Biochemist: The target is a Cro/C1-type HTH DNA-binding domain protein: MLMVVDIKLREILEKRGHSGKPYRQLAQEIGISHVPLWKMLNGEPYNPSLEMLDKICTFLRCQPGDILRRRR

The starting antibody, numbered sequentially along each chain, is: VH: QVQLVQSGAEVKKPGASVKVSCKASGYTFTSYTINWVRQAPGQGLEWMGLINPATGGTNYAQKLQGRVTMTTDTSTSTAYMELRSLRSDDTAVYYCARAEGPKGFAYWGQGTLVTVSS VL: DIQMTQSPSSLSASVGDRVTITCKASQNIADPLGWYQQKPGKAPKRLIYSGNTLQSGVPSRFSGSGSGTEFTLTISNLQPEDFATYYCQQNYPRPFTFGQGTKLEIK

The predicted pose of the binder on its target:
Amino acid sequence: MLMVVDIKLREILEKRGHSGKPYRQLAQEIGISHVPLWKMLNGEPYNPSLEMLDKICTFLRCQPGDILRRRR
Amino acid sequence: QVQLVQSGAEVKKPGASVKVSCKASGYTFTSYTINWVRQAPGQGLEWMGLINPATGGTNYAQKLQGRVTMTTDTSTSTAYMELRSLRSDDTAVYYCARAEGPKGFAYWGQGTLVTVSS
Amino acid sequence: DIQMTQSPSSLSASVGDRVTITCKASQNIADPLGWYQQKPGKAPKRLIYSGNTLQSGVPSRFSGSGSGTEFTLTISNLQPEDFATYYCQQNYPRPFTFGQGTKLEIK
């Protein structure tokens, strides 16, 4: 069954001025593991935990709904 | 053991389309993206794009945007790359490869030669 | 887009030599860089990932170093089977880009 929820993390990071950072530096600043971050940025299958979403939202000063988008 | 087996060579005329298949085995197909990479004769490797089989989400190289479509059939664990409006400079070997996150590509198909000639 | 510039484009060397291939990124990528070996008619073979981690089954005479914008592949004690074309590839961000290749030929 296809998952229909997209992770739009790359888009919000670019909007908030973080597009030039190496992904390991970005992972350290967010406080998450670099492999999960790489997957979310590059479209590889990944299901983030609520804890991970909380850390990302804290860093970006955003809501989970800014990161997650359900396709029809 | 992970294996990617591609469809056979194709000869096409300019303006036509080609659809290359890549059948995966030995792993959970929906857990990894399939990337497509091409190589013109005597030239280097060029990343074309990727598809996430779990979502159907795609990302294409900008120069190919509008001409390429990548799809999957999860019931047969097969990825497809279709390139339309073919030109002679699309003559290349086309590879599928399975991404391993930031580690890049350890598993590649055998390659499919597509020749575009008038 | 990140451009990966390899140098040299080709080199000739003898069995037993030590050779170095350099790959420069147009911006800081830290370390998601791979090195691939390709022989004629074959798919590329991953040698090194994450800048310096040797793929299982690859001889230890291959080594990678560097981070940020500059990366090197070193082949010590060159063997006949090492004559091939070598590519670096950056794996963050998209689009994933390859260097133009370095052809290593027997002298």

Structural biologist: Every structure and effect here is computed by a predictive model rather than measured.

Biochemist: Light-chain P93 only grazes target R10 and N42. Suppose someone swaps in P93→Q. Is that an upgrade for binding?

Structural biologist: Yes, a predicted upgrade, and it becomes the reference. Glutamine hydrogen-bonds to R10, while neighbouring light-chain Y92 trades some packing for hydrogen bonds to target K21 and N42. Longer reach or a freer backbone may explain the gain.

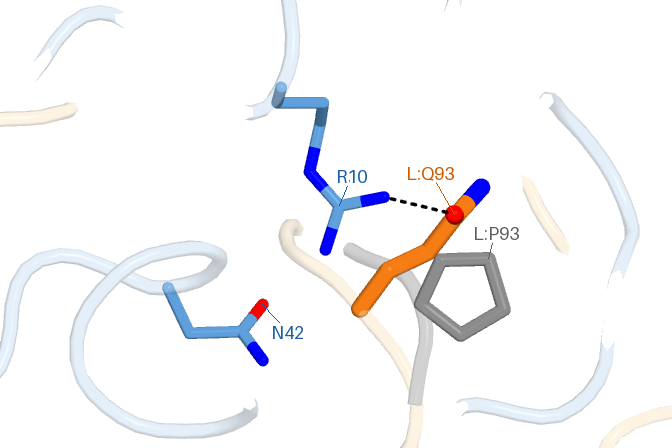
Light-chain P93→Q beside target R10 and N42, with the old side chain gray, the new one orange and target residues blue. Here and below, any dashes link polar atoms that lie close in one sampled model; the text counts only contacts that most of the models share.

Biochemist: Heavy-chain S31 brushes target P45, and heavy-chain G101 brushes target W38 and E44. Which way does S31→I/G101→V shift affinity?

Structural biologist: Downward; affinity likely drops. Isoleucine adds little. Valine packs on W38 and E44, but light-chain F96 loses W38 and light-chain P32 moves from target Y23 to W38. The added bulk may disturb existing packing.

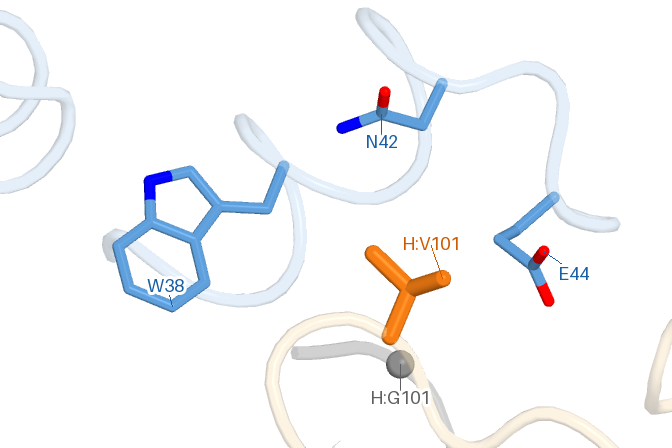
Heavy-chain G101→V with target W38, N42 and E44.

Biochemist: Heavy-chain T33 packs against and hydrogen-bonds to target E44, and light-chain P32 rests on target Y23. Does T33→S/P32→L damage the interface?

Structural biologist: No, it likely benefits binding, and both mutations enter the reference. Serine keeps the hydrogen bond and adds a backbone one to E44, while leucine still packs on Y23. A smaller hydroxyl-bearing residue may fit E44 better, but either change could be responsible.

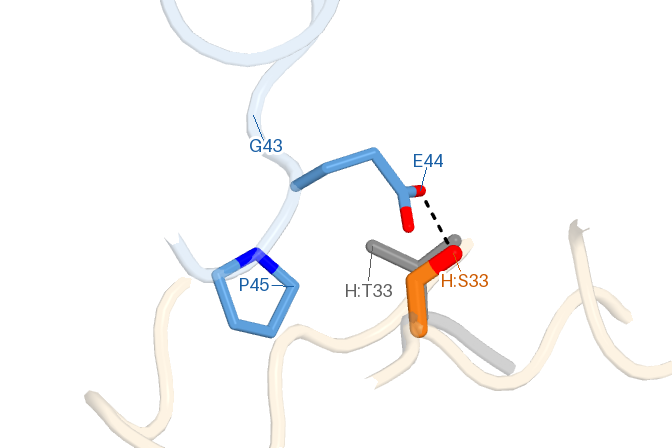
Heavy-chain T33→S with target G43, E44 and P45.

Biochemist: Heavy-chain N52, in CDR-H2, lies against target P45. What would you expect N52→D to do to binding strength?

Structural biologist: Probably weaken it greatly. The model cannot place the antibody with confidence, so contacts offer no explanation. Aspartate lacks the amide's hydrogen-bond donor and might put negative charge near target E44.

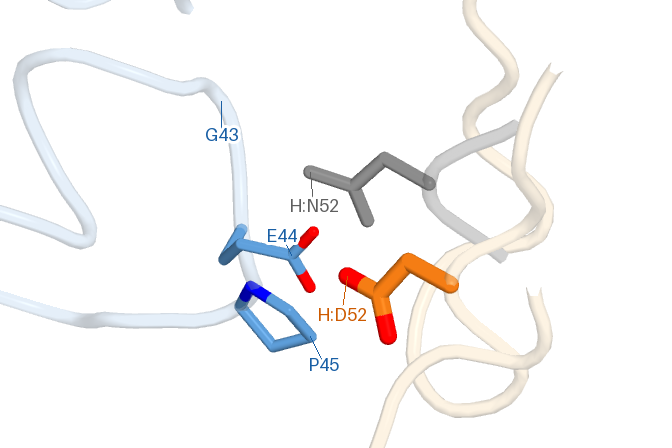
Heavy-chain N52→D with target G43, E44 and P45.

Biochemist: Heavy-chain Y32 skims target E44 and P45, while heavy-chain S33 hydrogen-bonds to E44. Any binding penalty from Y32→W/S33→L?

Structural biologist: Yes, a large predicted penalty. Tryptophan finds no lasting contact, leucine merely packs on E44, and the antibody shifts. Replacing a hydroxyl with hydrocarbon beside a carboxylate is a plausible cause, though tryptophan may contribute.

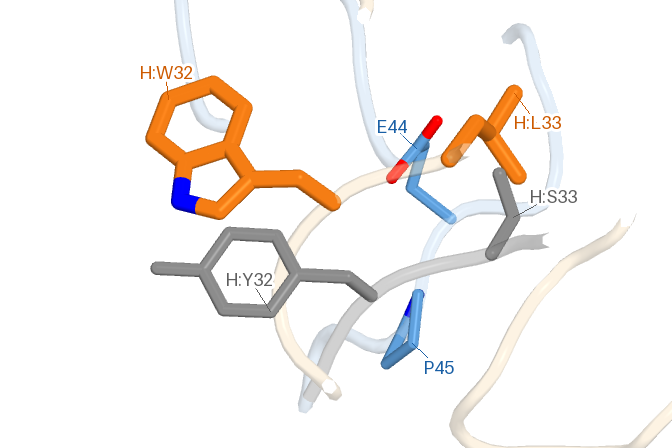
Heavy-chain Y32→W/S33→L with target E44 and P45.

Biochemist: Heavy-chain A54 packs on target P45, and light-chain F96 on target W38 and N42. Would A54→S/F96→Y be an upgrade?

Structural biologist: No, a predicted downgrade. Tyrosine keeps the packing and hydrogen-bonds to N42, but serine only brushes P45 and the target's N-terminus, and light-chain Y92 loses its packing on target Y23. The lost nonpolar contact may outweigh the new bond.

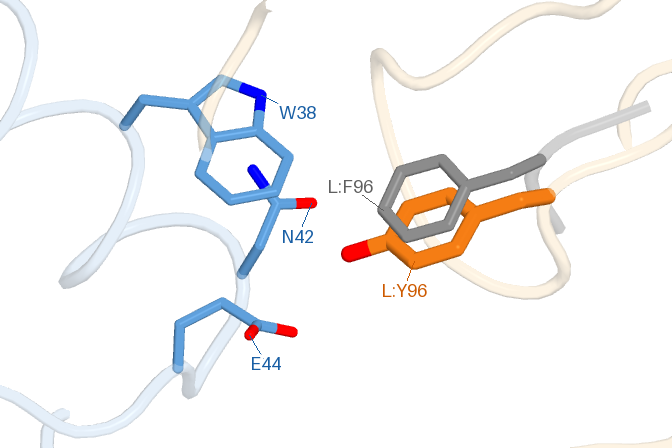
Light-chain F96→Y with target W38, N42 and E44.

Biochemist: Light-chain N91 makes a backbone hydrogen bond to target W38, and heavy-chain Y32 still skims target E44 and P45. Predict the direction for heavy-chain Y32→I with light-chain N91→S.

Structural biologist: Downward; affinity likely falls. The contacts are essentially unchanged and don't explain why.

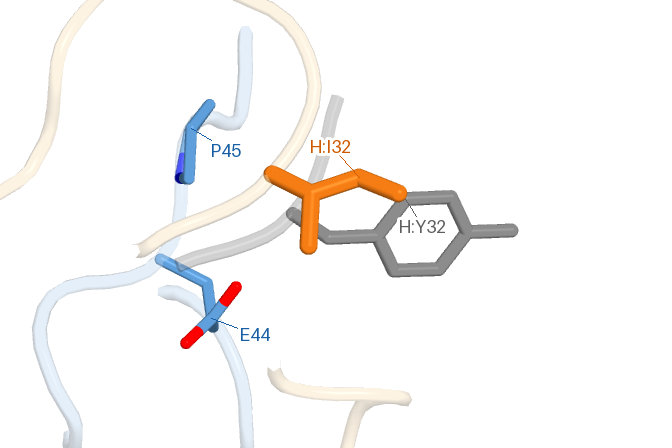
Heavy-chain Y32→I with target E44 and P45.

Biochemist: Light-chain Q93 hydrogen-bonds to target R10. Does Q93→I hurt the interface?

Structural biologist: No, binding likely holds, and the reference keeps glutamine. Isoleucine packs on target R10 and L41 instead. That hydrogen bond therefore seems replaceable, and the earlier gain may have come from removing proline or reaching R10 by either means.

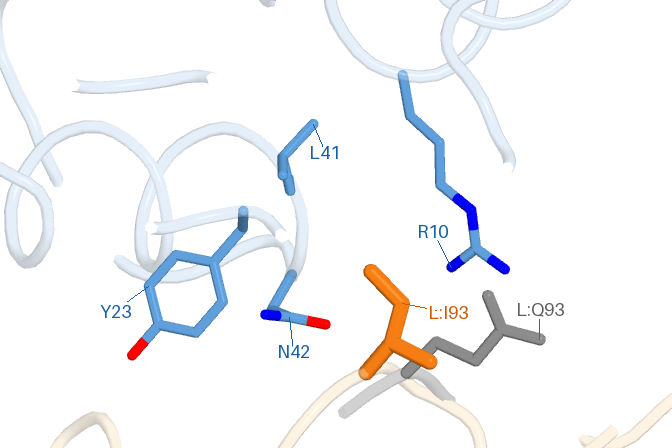
Light-chain Q93→I with target R10, Y23, L41 and N42.

Biochemist: Back at heavy-chain N52, against target P45, what do you expect from N52→S?

Structural biologist: Probably much weaker binding. Serine makes no stable contact, the antibody shifts, and heavy-chain S33 and T55 lose backbone hydrogen bonds to target E44 and R71. Since aspartate also fares badly, both asparagine's length and its neutral amide seem to matter.

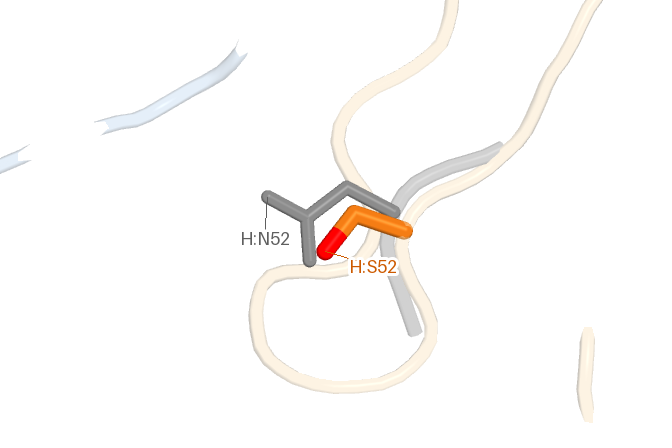
Heavy-chain N52→S, with the old binder laid onto the new pose.

Biochemist: Heavy-chain T55 packs on target V4 and makes a backbone hydrogen bond to target R71. Any penalty from T55→S?

Structural biologist: None predicted, and no bonus either, so threonine stays. Serine keeps the R71 bond and loses the V4 packing, suggesting that the methyl group contributes little.

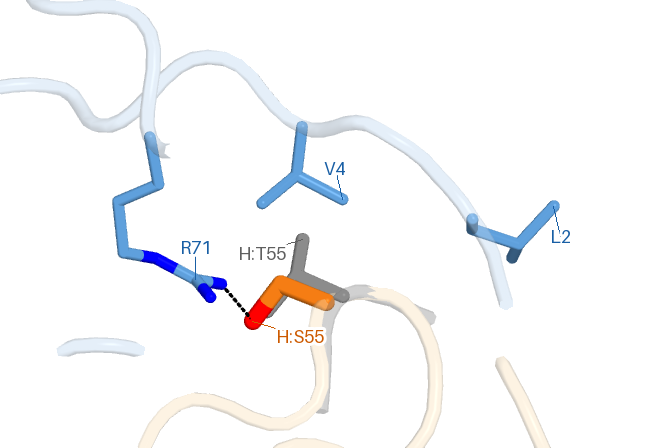
Heavy-chain T55→S with target L2, V4 and R71.

Biochemist: Heavy-chain G56 grazes target L2 and R71, while light-chain F96 sits on target W38 and N42. Is G56→M/F96→G an upgrade?

Structural biologist: No, a steep predicted downgrade. Methionine packs on L2, but glycine loses the ring's contacts. A gap beside W38 is a likely cost, although methionine could also strain a loop that favors glycine.

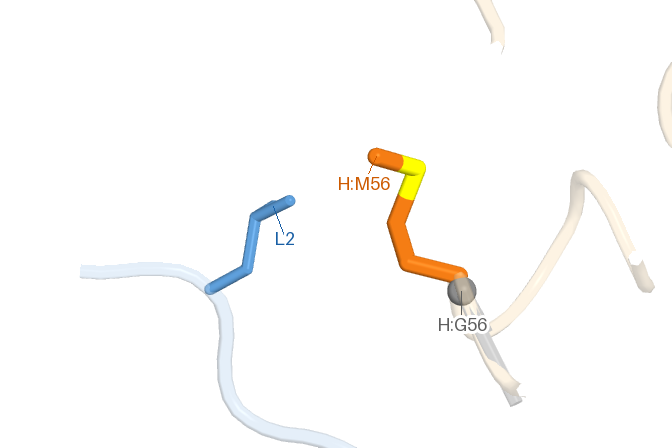
Heavy-chain G56→M with target L2.

Biochemist: Light-chain A30, in CDR-L1, has no regular contact with the target. Where does A30→E take affinity?

Structural biologist: Upward; affinity likely rises, and this is the new reference. Glutamate packs on target P22 and Y23 and hydrogen-bonds to the backbone of Y23 and R24, although light-chain Q93 loses its bond to target R10. The carboxylate seems well placed to accept bonds from backbone amides at the start of a helix.

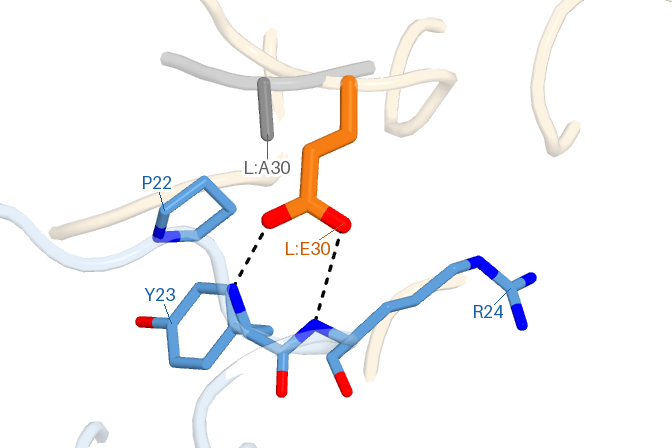
Light-chain A30→E with target P22, Y23 and R24.

Biochemist: Heavy-chain L50 brushes target N42, G43 and E44, and light-chain L32 packs on target Y23. Does L50→K/L32→D damage binding?

Structural biologist: No, it likely helps, and both carry forward. Lysine forms a salt bridge with E44 and hydrogen-bonds to the backbone of N42 and G43. Aspartate packs against and hydrogen-bonds to Y23, and forms a salt bridge with target R24. Each meets an opposite charge, so either or both could help.

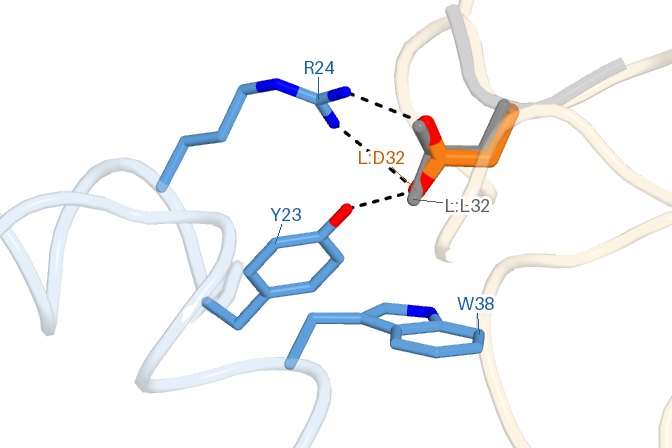
Light-chain L32→D with target Y23, R24 and W38.

Biochemist: Heavy-chain T30 has only glancing contact with target P45. What should T30→H do to binding, if anything?

Structural biologist: Probably nothing, and the reference stands. Histidine is just as peripheral, so its ring apparently has little to engage.

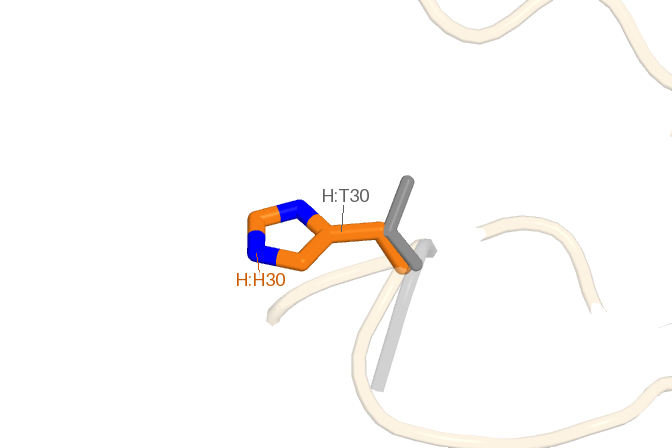
Heavy-chain T30→H, with no target residue close enough to draw.

Biochemist: Light-chain E30 now packs on target P22 and R24, bonds to the Y23 and R24 backbone, and pairs with R24's charge. Heavy-chain G56 grazes target L2 and R71. Any penalty from G56→V/E30→K?

Structural biologist: Yes, the model predicts a severe one. Valine packs on L2, while lysine retains only packing on R24. Charge reversal plausibly hurts, but both designs replacing G56 fare badly, so valine may share the blame.

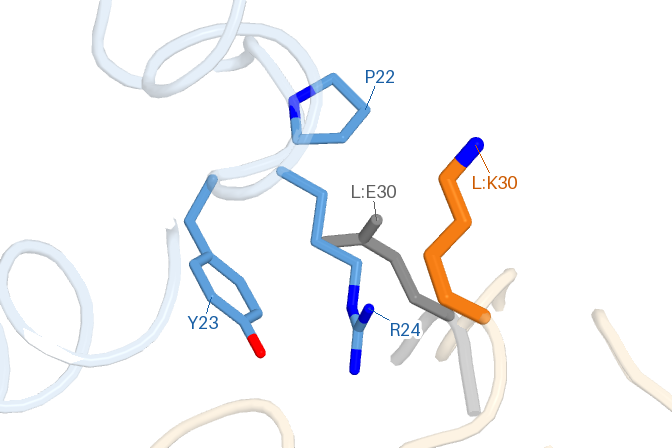
Light-chain E30→K with target P22, Y23 and R24.

Biochemist: Light-chain D31 forms a salt bridge with target R24. Light-chain R94 hydrogen-bonds to target L41 and N42 and sits near the positive target R10. Suppose we take D31→Y/R94→F. An upgrade?

Structural biologist: Yes, a predicted upgrade, and the reference takes both. Tyrosine packs against and hydrogen-bonds to R24, which still has light-chain E30 and D32 as acidic partners. Phenylalanine packs on N42 and keeps the backbone bond to it. Relief of repulsion with R10 may help, but the two effects aren't separated.

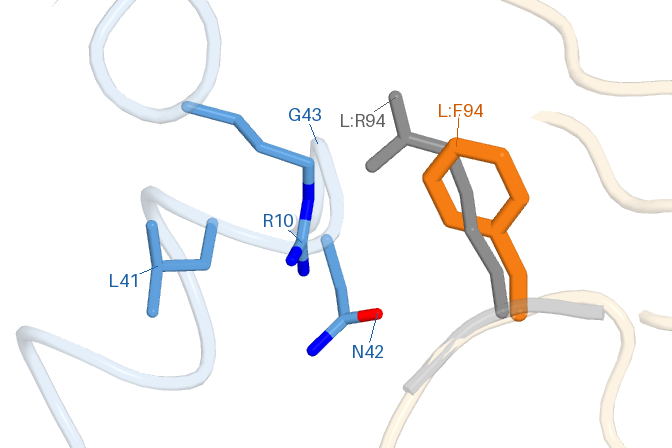
Light-chain R94→F with target R10, L41, N42 and G43.

Biochemist: Given that packing and backbone bond between light-chain F94 and target N42, which way does F94→V move affinity?

Structural biologist: Neither way; affinity is likely unchanged, so phenylalanine stays. Valine loses the packing but keeps the bond, suggesting that the ring is dispensable.

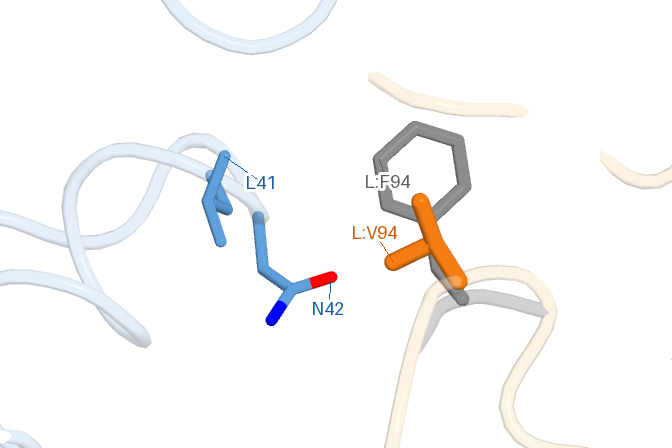
Light-chain F94→V with target L41 and N42.

Biochemist: Which design comes out best overall?

Structural biologist: The one with heavy-chain T33→S/L50→K and light-chain A30→E/D31→Y/L32→D/P93→Q/R94→F. It is predicted to bind far better than the start, with a confidently modelled interface: VH: QVQLVQSGAEVKKPGASVKVSCKASGYTFTSYSINWVRQAPGQGLEWMGKINPATGGTNYAQKLQGRVTMTTDTSTSTAYMELRSLRSDDTAVYYCARAEGPKGFAYWGQGTLVTVSS VL: DIQMTQSPSSLSASVGDRVTITCKASQNIEYDLGWYQQKPGKAPKRLIYSGNTLQSGVPSRFSGSGSGTEFTLTISNLQPEDFATYYCQQNYQFPFTFGQGTKLEIK

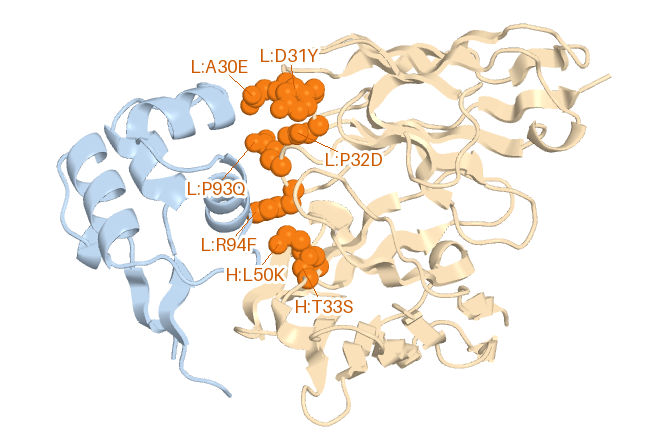
The final complex, with the target pale blue, the binder pale orange and side chains that differ from the start as orange spheres.

Biochemist: What does this target want from a binder?

Structural biologist: The predictions favor complementary charges around an aromatic centre. Target Y23 and R24 suit acidic residues at light-chain 30 and 32, with tyrosine between them. Target E44 suits a small hydroxyl at heavy-chain 33 and lysine at heavy-chain 50. The clearest requirement is heavy-chain N52, which in the final model packs on target P45 and hydrogen-bonds to the G43 backbone.

Between these patches, heavy-chain P102 and light-chain F96 pack on target W38, and light-chain N91 and Y92 make backbone hydrogen bonds to it. Near target R10, uncharged residues do well: glutamine or isoleucine at light-chain 93, and phenylalanine or valine at 94.

The predictions argue against replacing heavy-chain N52. Less certainly, because these changes come in pairs, they disfavor bulk at heavy-chain 33, 56 or 101, losing the ring at light-chain 96, and positive charge facing target R24.